# Side-chain substitutions in a nanobody against an Aliikangiella BolA protein

A helix asparagine stood out at this site on the BolA family transcriptional regulator from Aliikangiella, because the starting nanobody reached it with both its framework and its CDR3 loop. All structures and outcomes here were predicted rather than measured, and real binding may differ.

Target sequence: MSTNTIDNQQRIERMTDLLNQSLAPTKLEIIDDSHLHAGHAGAKSGKGHFTVIIQSGQFEGLGRVKQQQLVYQALGDMMQTDIHALVIKIT

Starting nanobody: QVQLVESGGGLVQAGGTLKLSCAASGSTSGIINMAWYRQAPGKQRELVASINSNGFTIYADSVKGRFTISKDNAENTLYLRMNSLKPEDTAVYYCKATTARNGRANNYWGQGTQVTVSS

Here is the predicted structure of the unmutated complex.
Amino acid sequence: MSTNTIDNQQRIERMTDLLNQSLAPTKLEIIDDSHLHAGHAGAKSGKGHFTVIIQSGQFEGLGRVKQQQLVYQALGDMMQTDIHALVIKIT
Amino acid sequence: QVQLVESGGGLVQAGGTLKLSCAASGSTSGIINMAWYRQAPGKQRELVASINSNGFTIYADSVKGRFTISKDNAENTLYLRMNSLKPEDTAVYYCKATTARNGRANNYWGQGTQVTVSS
């Protein structure tokens, strides 16, 4: 089953809690992009495709790679269990 | 489109109790999580407590056993009961609502209510 609306709602909720807790962002949006990638192997496995739009004071003075690493670290195990692909937009 | 209005802040002596309220209005049917955050002068905003649509709660270690988050779904109102207040709890307290609908999540924030705990 390629659609996991309830699971993706729980995933988005957990992602927001993790990001808010670790990075206290001043801007945070999470978008489920799974419908744009129907037919991907991740869609068949039940994992999701997400875009994270985020602004945080903890990004100050860091290069883009390190800023993205903070997002990955905050999401932790979800990167293996729940997220097939992640687009990070730091604003 | 969610609007949040906090109330119940004020000045209280150490050891005292306050109850914060956050009234949510607008498109509230999409709310999946509500939370209280706080920010003291010179510090970053931090999570105090959250509650999801299933009633599952998370508390910061610094407030466990002293603070209780709860939600009145009929009134779309979030509460934070704060007992055994300490000067370290002095901060602006912010209400947050997270919505999820049509594959998109957004955070909405209130303007905050000041809590000052005197020794």

Numbering runs sequentially along each chain, with no antibody scheme. That asparagine, target N20, met binder Y37 and N107. Nearby, CDR3 ran along the target strand from L28 to D32, while binder I32, T98 and L47 rested against the helix at target E13, T16 and Q21, respectively. Every substitution below was in the binder.

Trial 1. R104→H replaced a CDR3 arginine that formed a salt bridge with target E29 and lay against target I31. The sequence containing it was predicted to bind more loosely than the start. No reliable pose emerged; histidine, shorter and mostly neutral, probably could not maintain the charge pair.

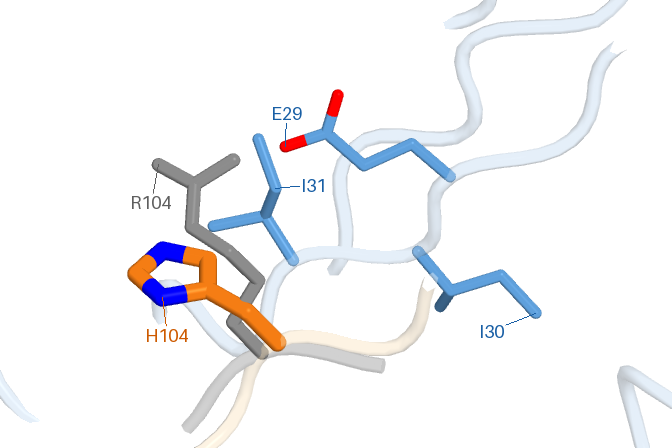
R104→H beside target E29, I30 and I31, with the old side chain gray, the new one orange and target residues blue. Each close-up shows one of several predicted models, with close polar atoms joined by dashes; the text goes by what most predictions agree on, which may be fewer bonds.

Trial 2. G103→P changed a CDR3 glycine whose backbone hydrogen-bonded to that of target D32. Under this substitution, modelled binding was worse than at the start. The nanobody's placement was uncertain, but proline's ring may have restricted the loop where it met the strand.

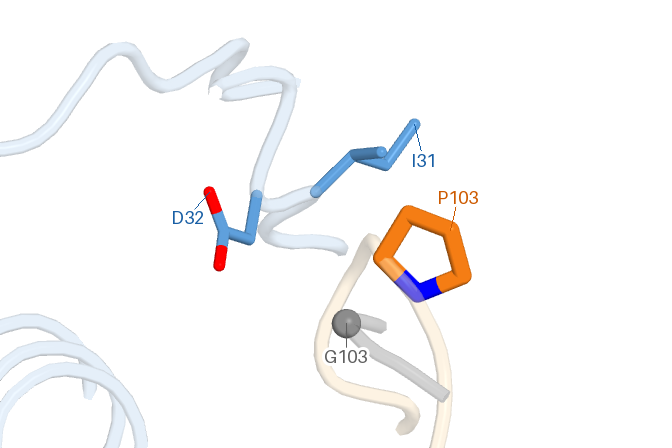
G103→P overlaid on the earlier pose, near target I31 and D32.

Trial 3. G103→K and A105→D put charges at two CDR3 positions that paired with the backbones of target D32 and I30, respectively. Together they were expected to weaken binding. There was no dependable complex to inspect, and neither could be blamed alone.

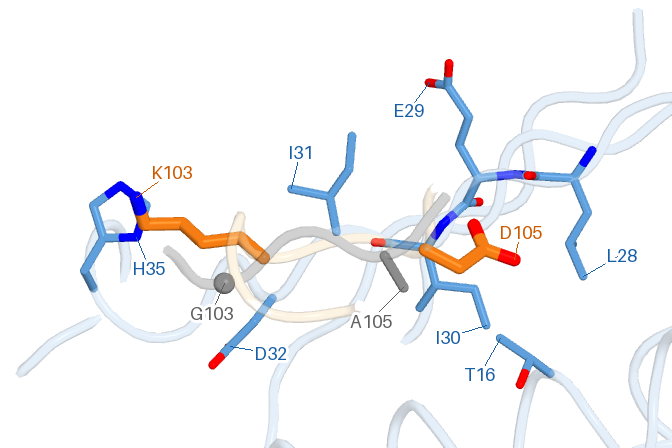
G103→K and A105→D overlaid on the earlier pose, near target T16, I30 and D32.

Trial 4. A105→F enlarged the alanine that bonded to the main chain of target I30. When it was introduced, the predicted complex was weaker. Its geometry was unresolved, though a phenyl ring plausibly needed more room than close backbone pairing allowed.

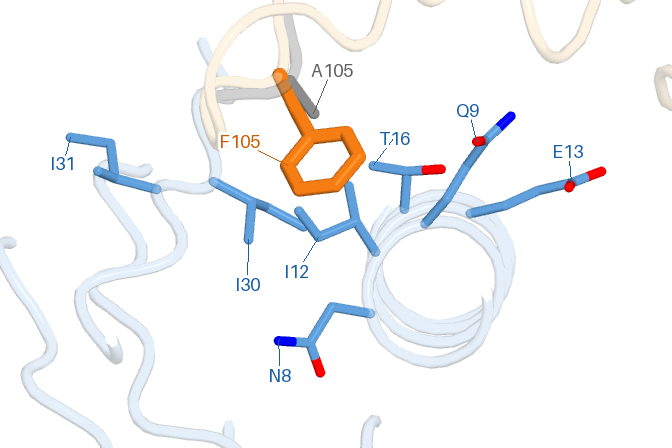
A105→F overlaid on the earlier pose, near target I12, T16 and I30.

Trial 5. I32→T altered the CDR1 isoleucine resting against target E13. This sequence was computed to bind more loosely. It could not be placed with confidence; the smaller, polar threonine may have given up useful nonpolar packing.

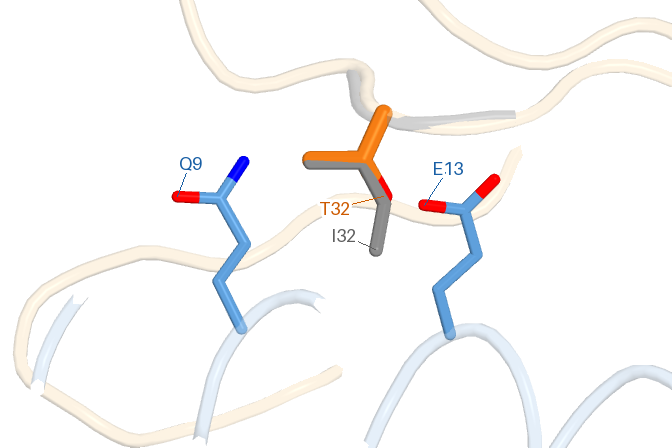
I32→T overlaid on the earlier pose, near target Q9 and E13.

Trial 6. N106→G removed a CDR3 side chain at a position that only grazed target L28 and E29. Predicted binding was worse, with no settled pose. Since little direct contact was at stake, added loop flexibility seemed the likelier cost.

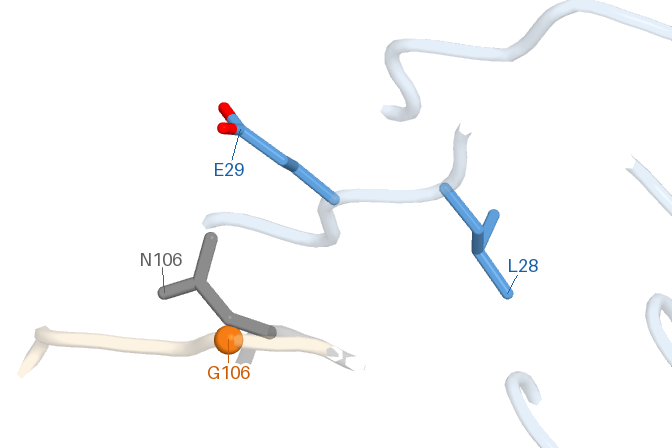
N106→G overlaid on the earlier pose, near target L28 and E29.

Trial 7. R104→W exchanged the arginine contacting target E29 and I31 for a large aromatic residue. It was expected to weaken binding, so the start remained the best design so far. The new contacts were uncertain, but as with histidine, a ring apparently could not replace a long, positive side chain.

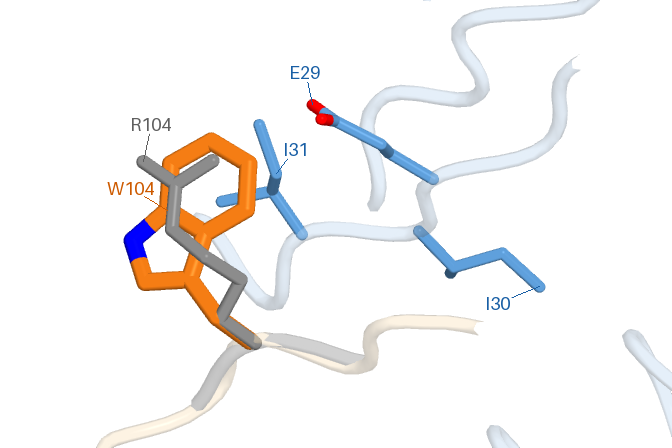
R104→W overlaid on the earlier pose, near target E29, I30 and I31.

Trial 8. N106→K replaced the asparagine that brushed target L28 and E29. With it introduced, the modelled complex was tighter, and this became the best design so far. Lysine merely skimmed target L28, so the contacts did not explain the gain. Longer-range attraction to the acidic strand was one possibility.

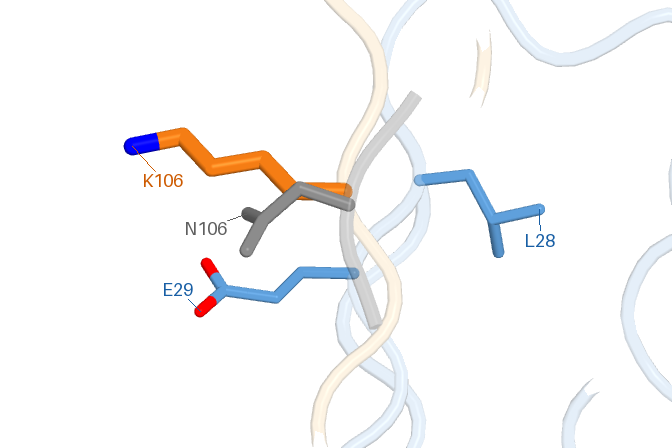
N106→K beside target L28 and E29.

Trial 9. T28→I and K106→Y changed a CDR1 threonine with no consistent target contact and the lysine skimming target L28. The sequence containing both was predicted to bind more loosely, and K106 stayed. No trustworthy pose resulted. Losing the charge might have mattered, but the two effects could not be separated.

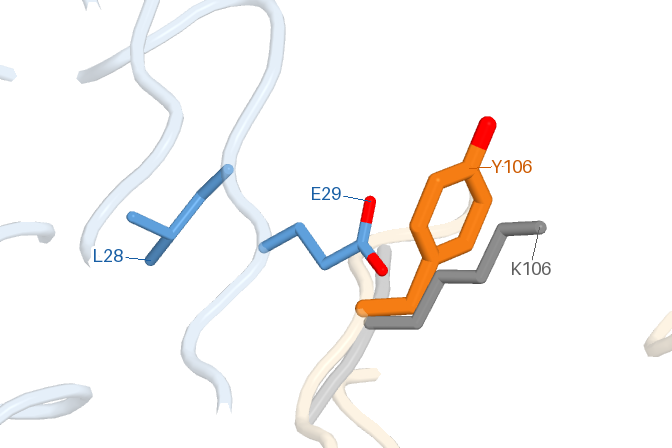
K106→Y beside target L28 and E29.

Trial 10. N107→D changed a CDR3 asparagine that lay against target L28 and shared a backbone hydrogen bond with it. Under this substitution, computed binding was far worse, and the placement was unreliable. Aspartate is nearly the same size, which suggested trouble from the negative charge or the loss of the side chain's hydrogen-bond donor.

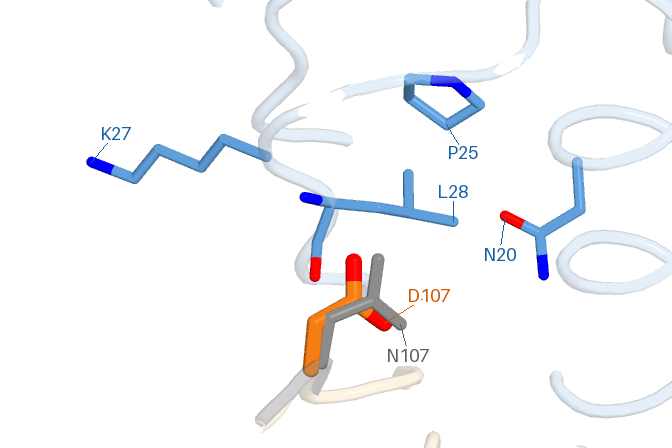
N107→D overlaid on the earlier pose, near target N20, P25, K27 and L28.

Trial 11. A105→I put a branched side chain on the residue paired with target I30. It was expected to weaken binding greatly, and no clear pose was found. Taken with phenylalanine, this suggested that the position needed to stay small, even when the extra bulk was hydrophobic.

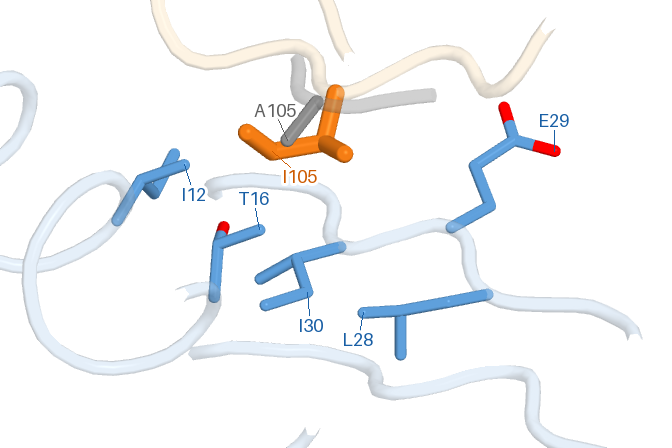
A105→I overlaid on the earlier pose, near target I12, T16, L28 and I30.

Trial 12. S53→K lengthened a CDR2 serine that had no lasting contact with the target. When it was added to the K106 design, the predicted complex was far tighter, and it was kept. K53 formed a salt bridge with target E13. Binder N33 also gained a hydrogen bond to target N20, and binder Y37 bonded to the backbones of target A24 and P25. The charge pair probably helped seat the whole face against the helix.

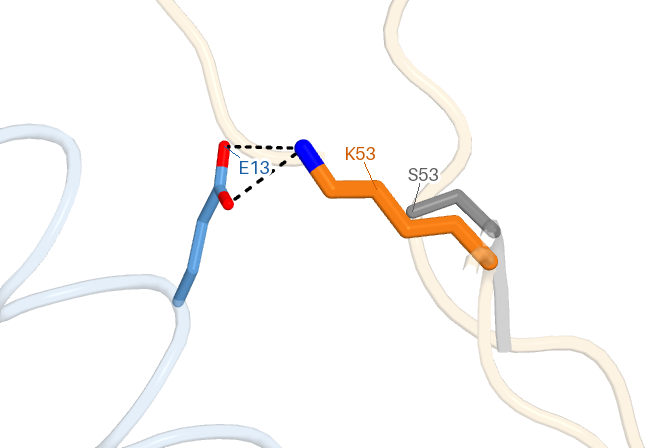
S53→K beside target E13.

Trial 13. F56→W enlarged a CDR2 ring that leaned on target Q21. The resulting sequence was modelled as binding more loosely than the best design so far. Tryptophan found no stable contact, and the recently gained hydrogen bonds from binder N33 and Y37 disappeared, although binder N107 gained one to target N20. The larger ring likely disturbed the seating of this face.

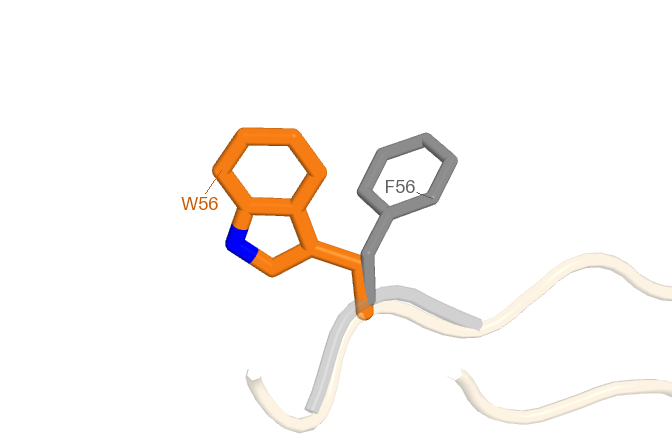
F56→W with the old binder laid onto the new pose, and no target residue close enough to draw.

Trial 14. K96→L replaced a lysine at the base of CDR3 that hydrogen-bonded to target N20. Predicted binding was better, and L96 was carried forward. Leucine made only glancing contact with target P25, while binder N33 lost its bond to target N20 and binder Q44 left target G57. These contacts did not account for the improvement; perhaps leucine avoided the cost of partly burying a charge.

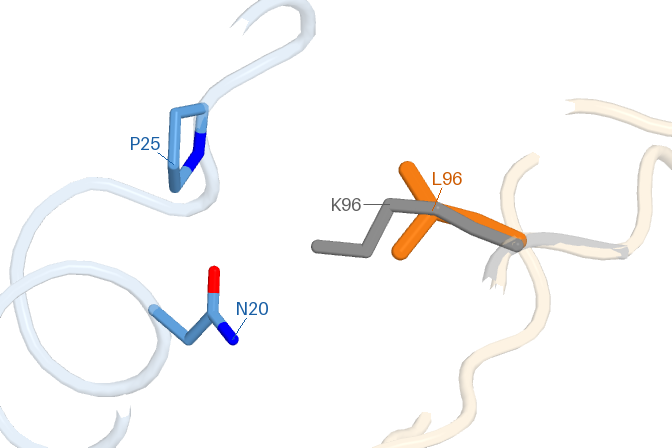
K96→L beside target N20 and P25.

Trial 15. N107→D was tried again, now alongside K53 and L96, with the asparagine still lying against target L28 and paired to its backbone. It was expected to weaken binding severely. Again no dependable pose emerged, suggesting that gains elsewhere could not offset an aspartate here.

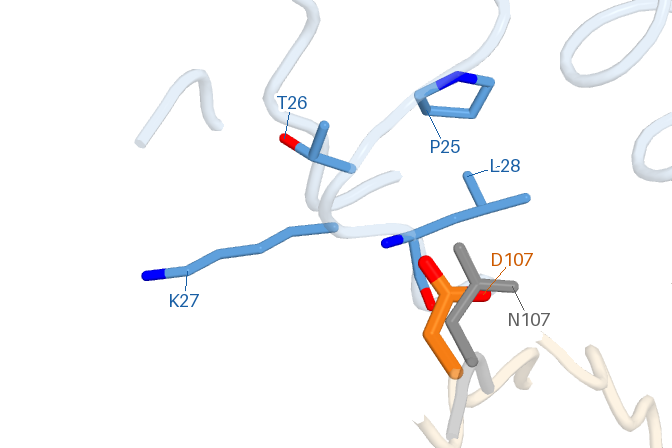
N107→D overlaid on the earlier pose, near target P25, T26, K27 and L28.

Trial 16. G103→P also returned, replacing the glycine paired with target D32. When it was introduced, the computed complex was far weaker than the best design so far. A backbone hydrogen bond to target D32 survived, but the pose shifted and binder N52 lost its hydrogen bond to target D17. Proline's rigidity may have made it hard to fit strand and helix together.

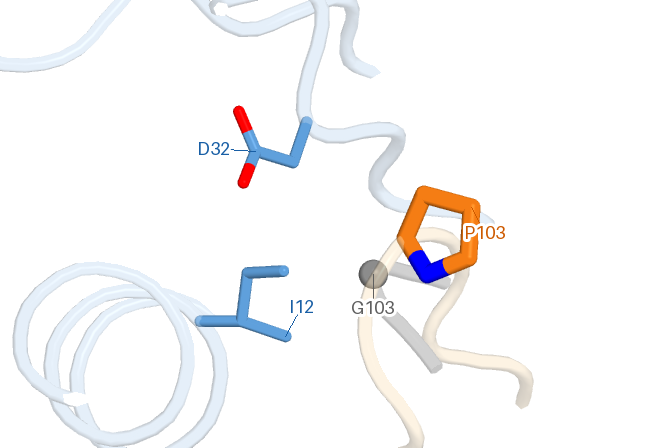
G103→P beside target I12 and D32.

Trial 17. I32→V and G103→Y changed the isoleucine lying against target E13 and T16 and the glycine bonded to target D32. The sequence containing both was predicted to bind more tightly, and both were kept. V32 only lightly touched target E13, T16 and D17. Y103 retained the backbone bond, nestled against target N8, Q9 and D32, and added a hydrogen bond to target D7 and a backbone-mediated one to target Q9.

Elsewhere, binder Y37 gained packing with target T26, binder A100 met target E13, and binder N102 made a backbone hydrogen bond to target Q9. Binder R104 lost packing with target E29 but kept its salt bridge. Tyrosine's broader footprint was a plausible explanation, though neither substitution was tested alone.

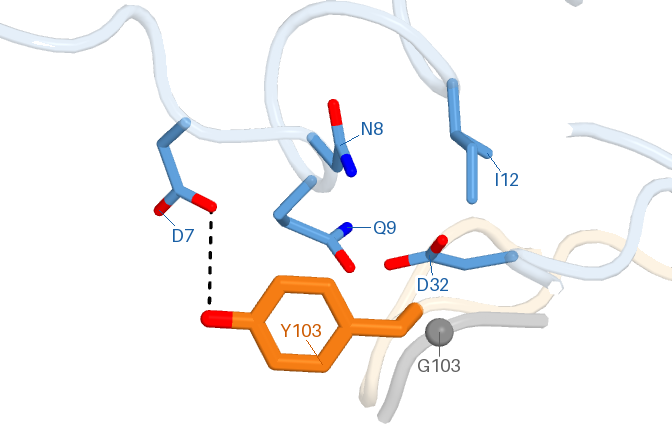
G103→Y beside target D7, N8, Q9, I12 and D32.

The best design overall carried I32→V, S53→K, K96→L, G103→Y and N106→K. It was predicted to bind far better than the start, with a confidently modelled interface.

Final nanobody: QVQLVESGGGLVQAGGTLKLSCAASGSTSGIVNMAWYRQAPGKQRELVASINKNGFTIYADSVKGRFTISKDNAENTLYLRMNSLKPEDTAVYYCLATTARNYRAKNYWGQGTQVTVSS

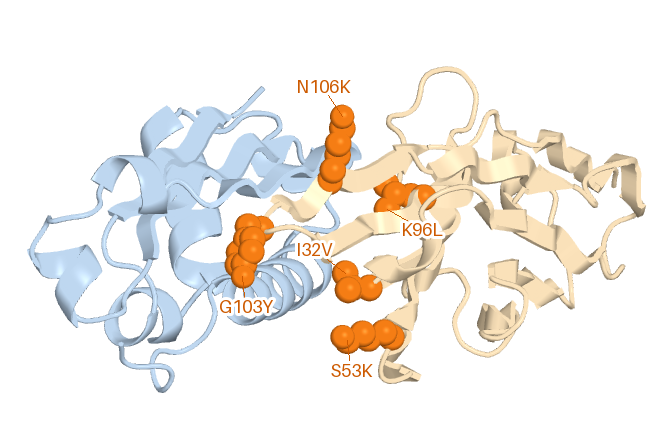
The whole final complex, with the target pale blue, the binder pale orange and side chains that differ from the start as orange spheres.

The predictions favored a binder that held both the strand and the helix. Along the strand, binder positions 103, 105 and 107 paired with the backbones of target D32, I30 and L28. The preferred side chains were a small alanine at 105, a neutral asparagine at 107 and a long, positive arginine at 104 facing target E29. Tyrosine suited 103, at least together with valine at 32, and lysine did best at 106 despite little contact.

Along the helix, the predictions favored lysine at 53 opposite target E13, phenylalanine at 56 against target Q21, and leucine over lysine at 96. Framework Y37 and W109 completed the interface by hydrogen-bonding to the target backbone from A24 to T26. The changes to avoid were proline at 103, rings in place of R104, bulk at 105, glycine at 106, aspartate at 107, threonine at 32 and tryptophan at 56.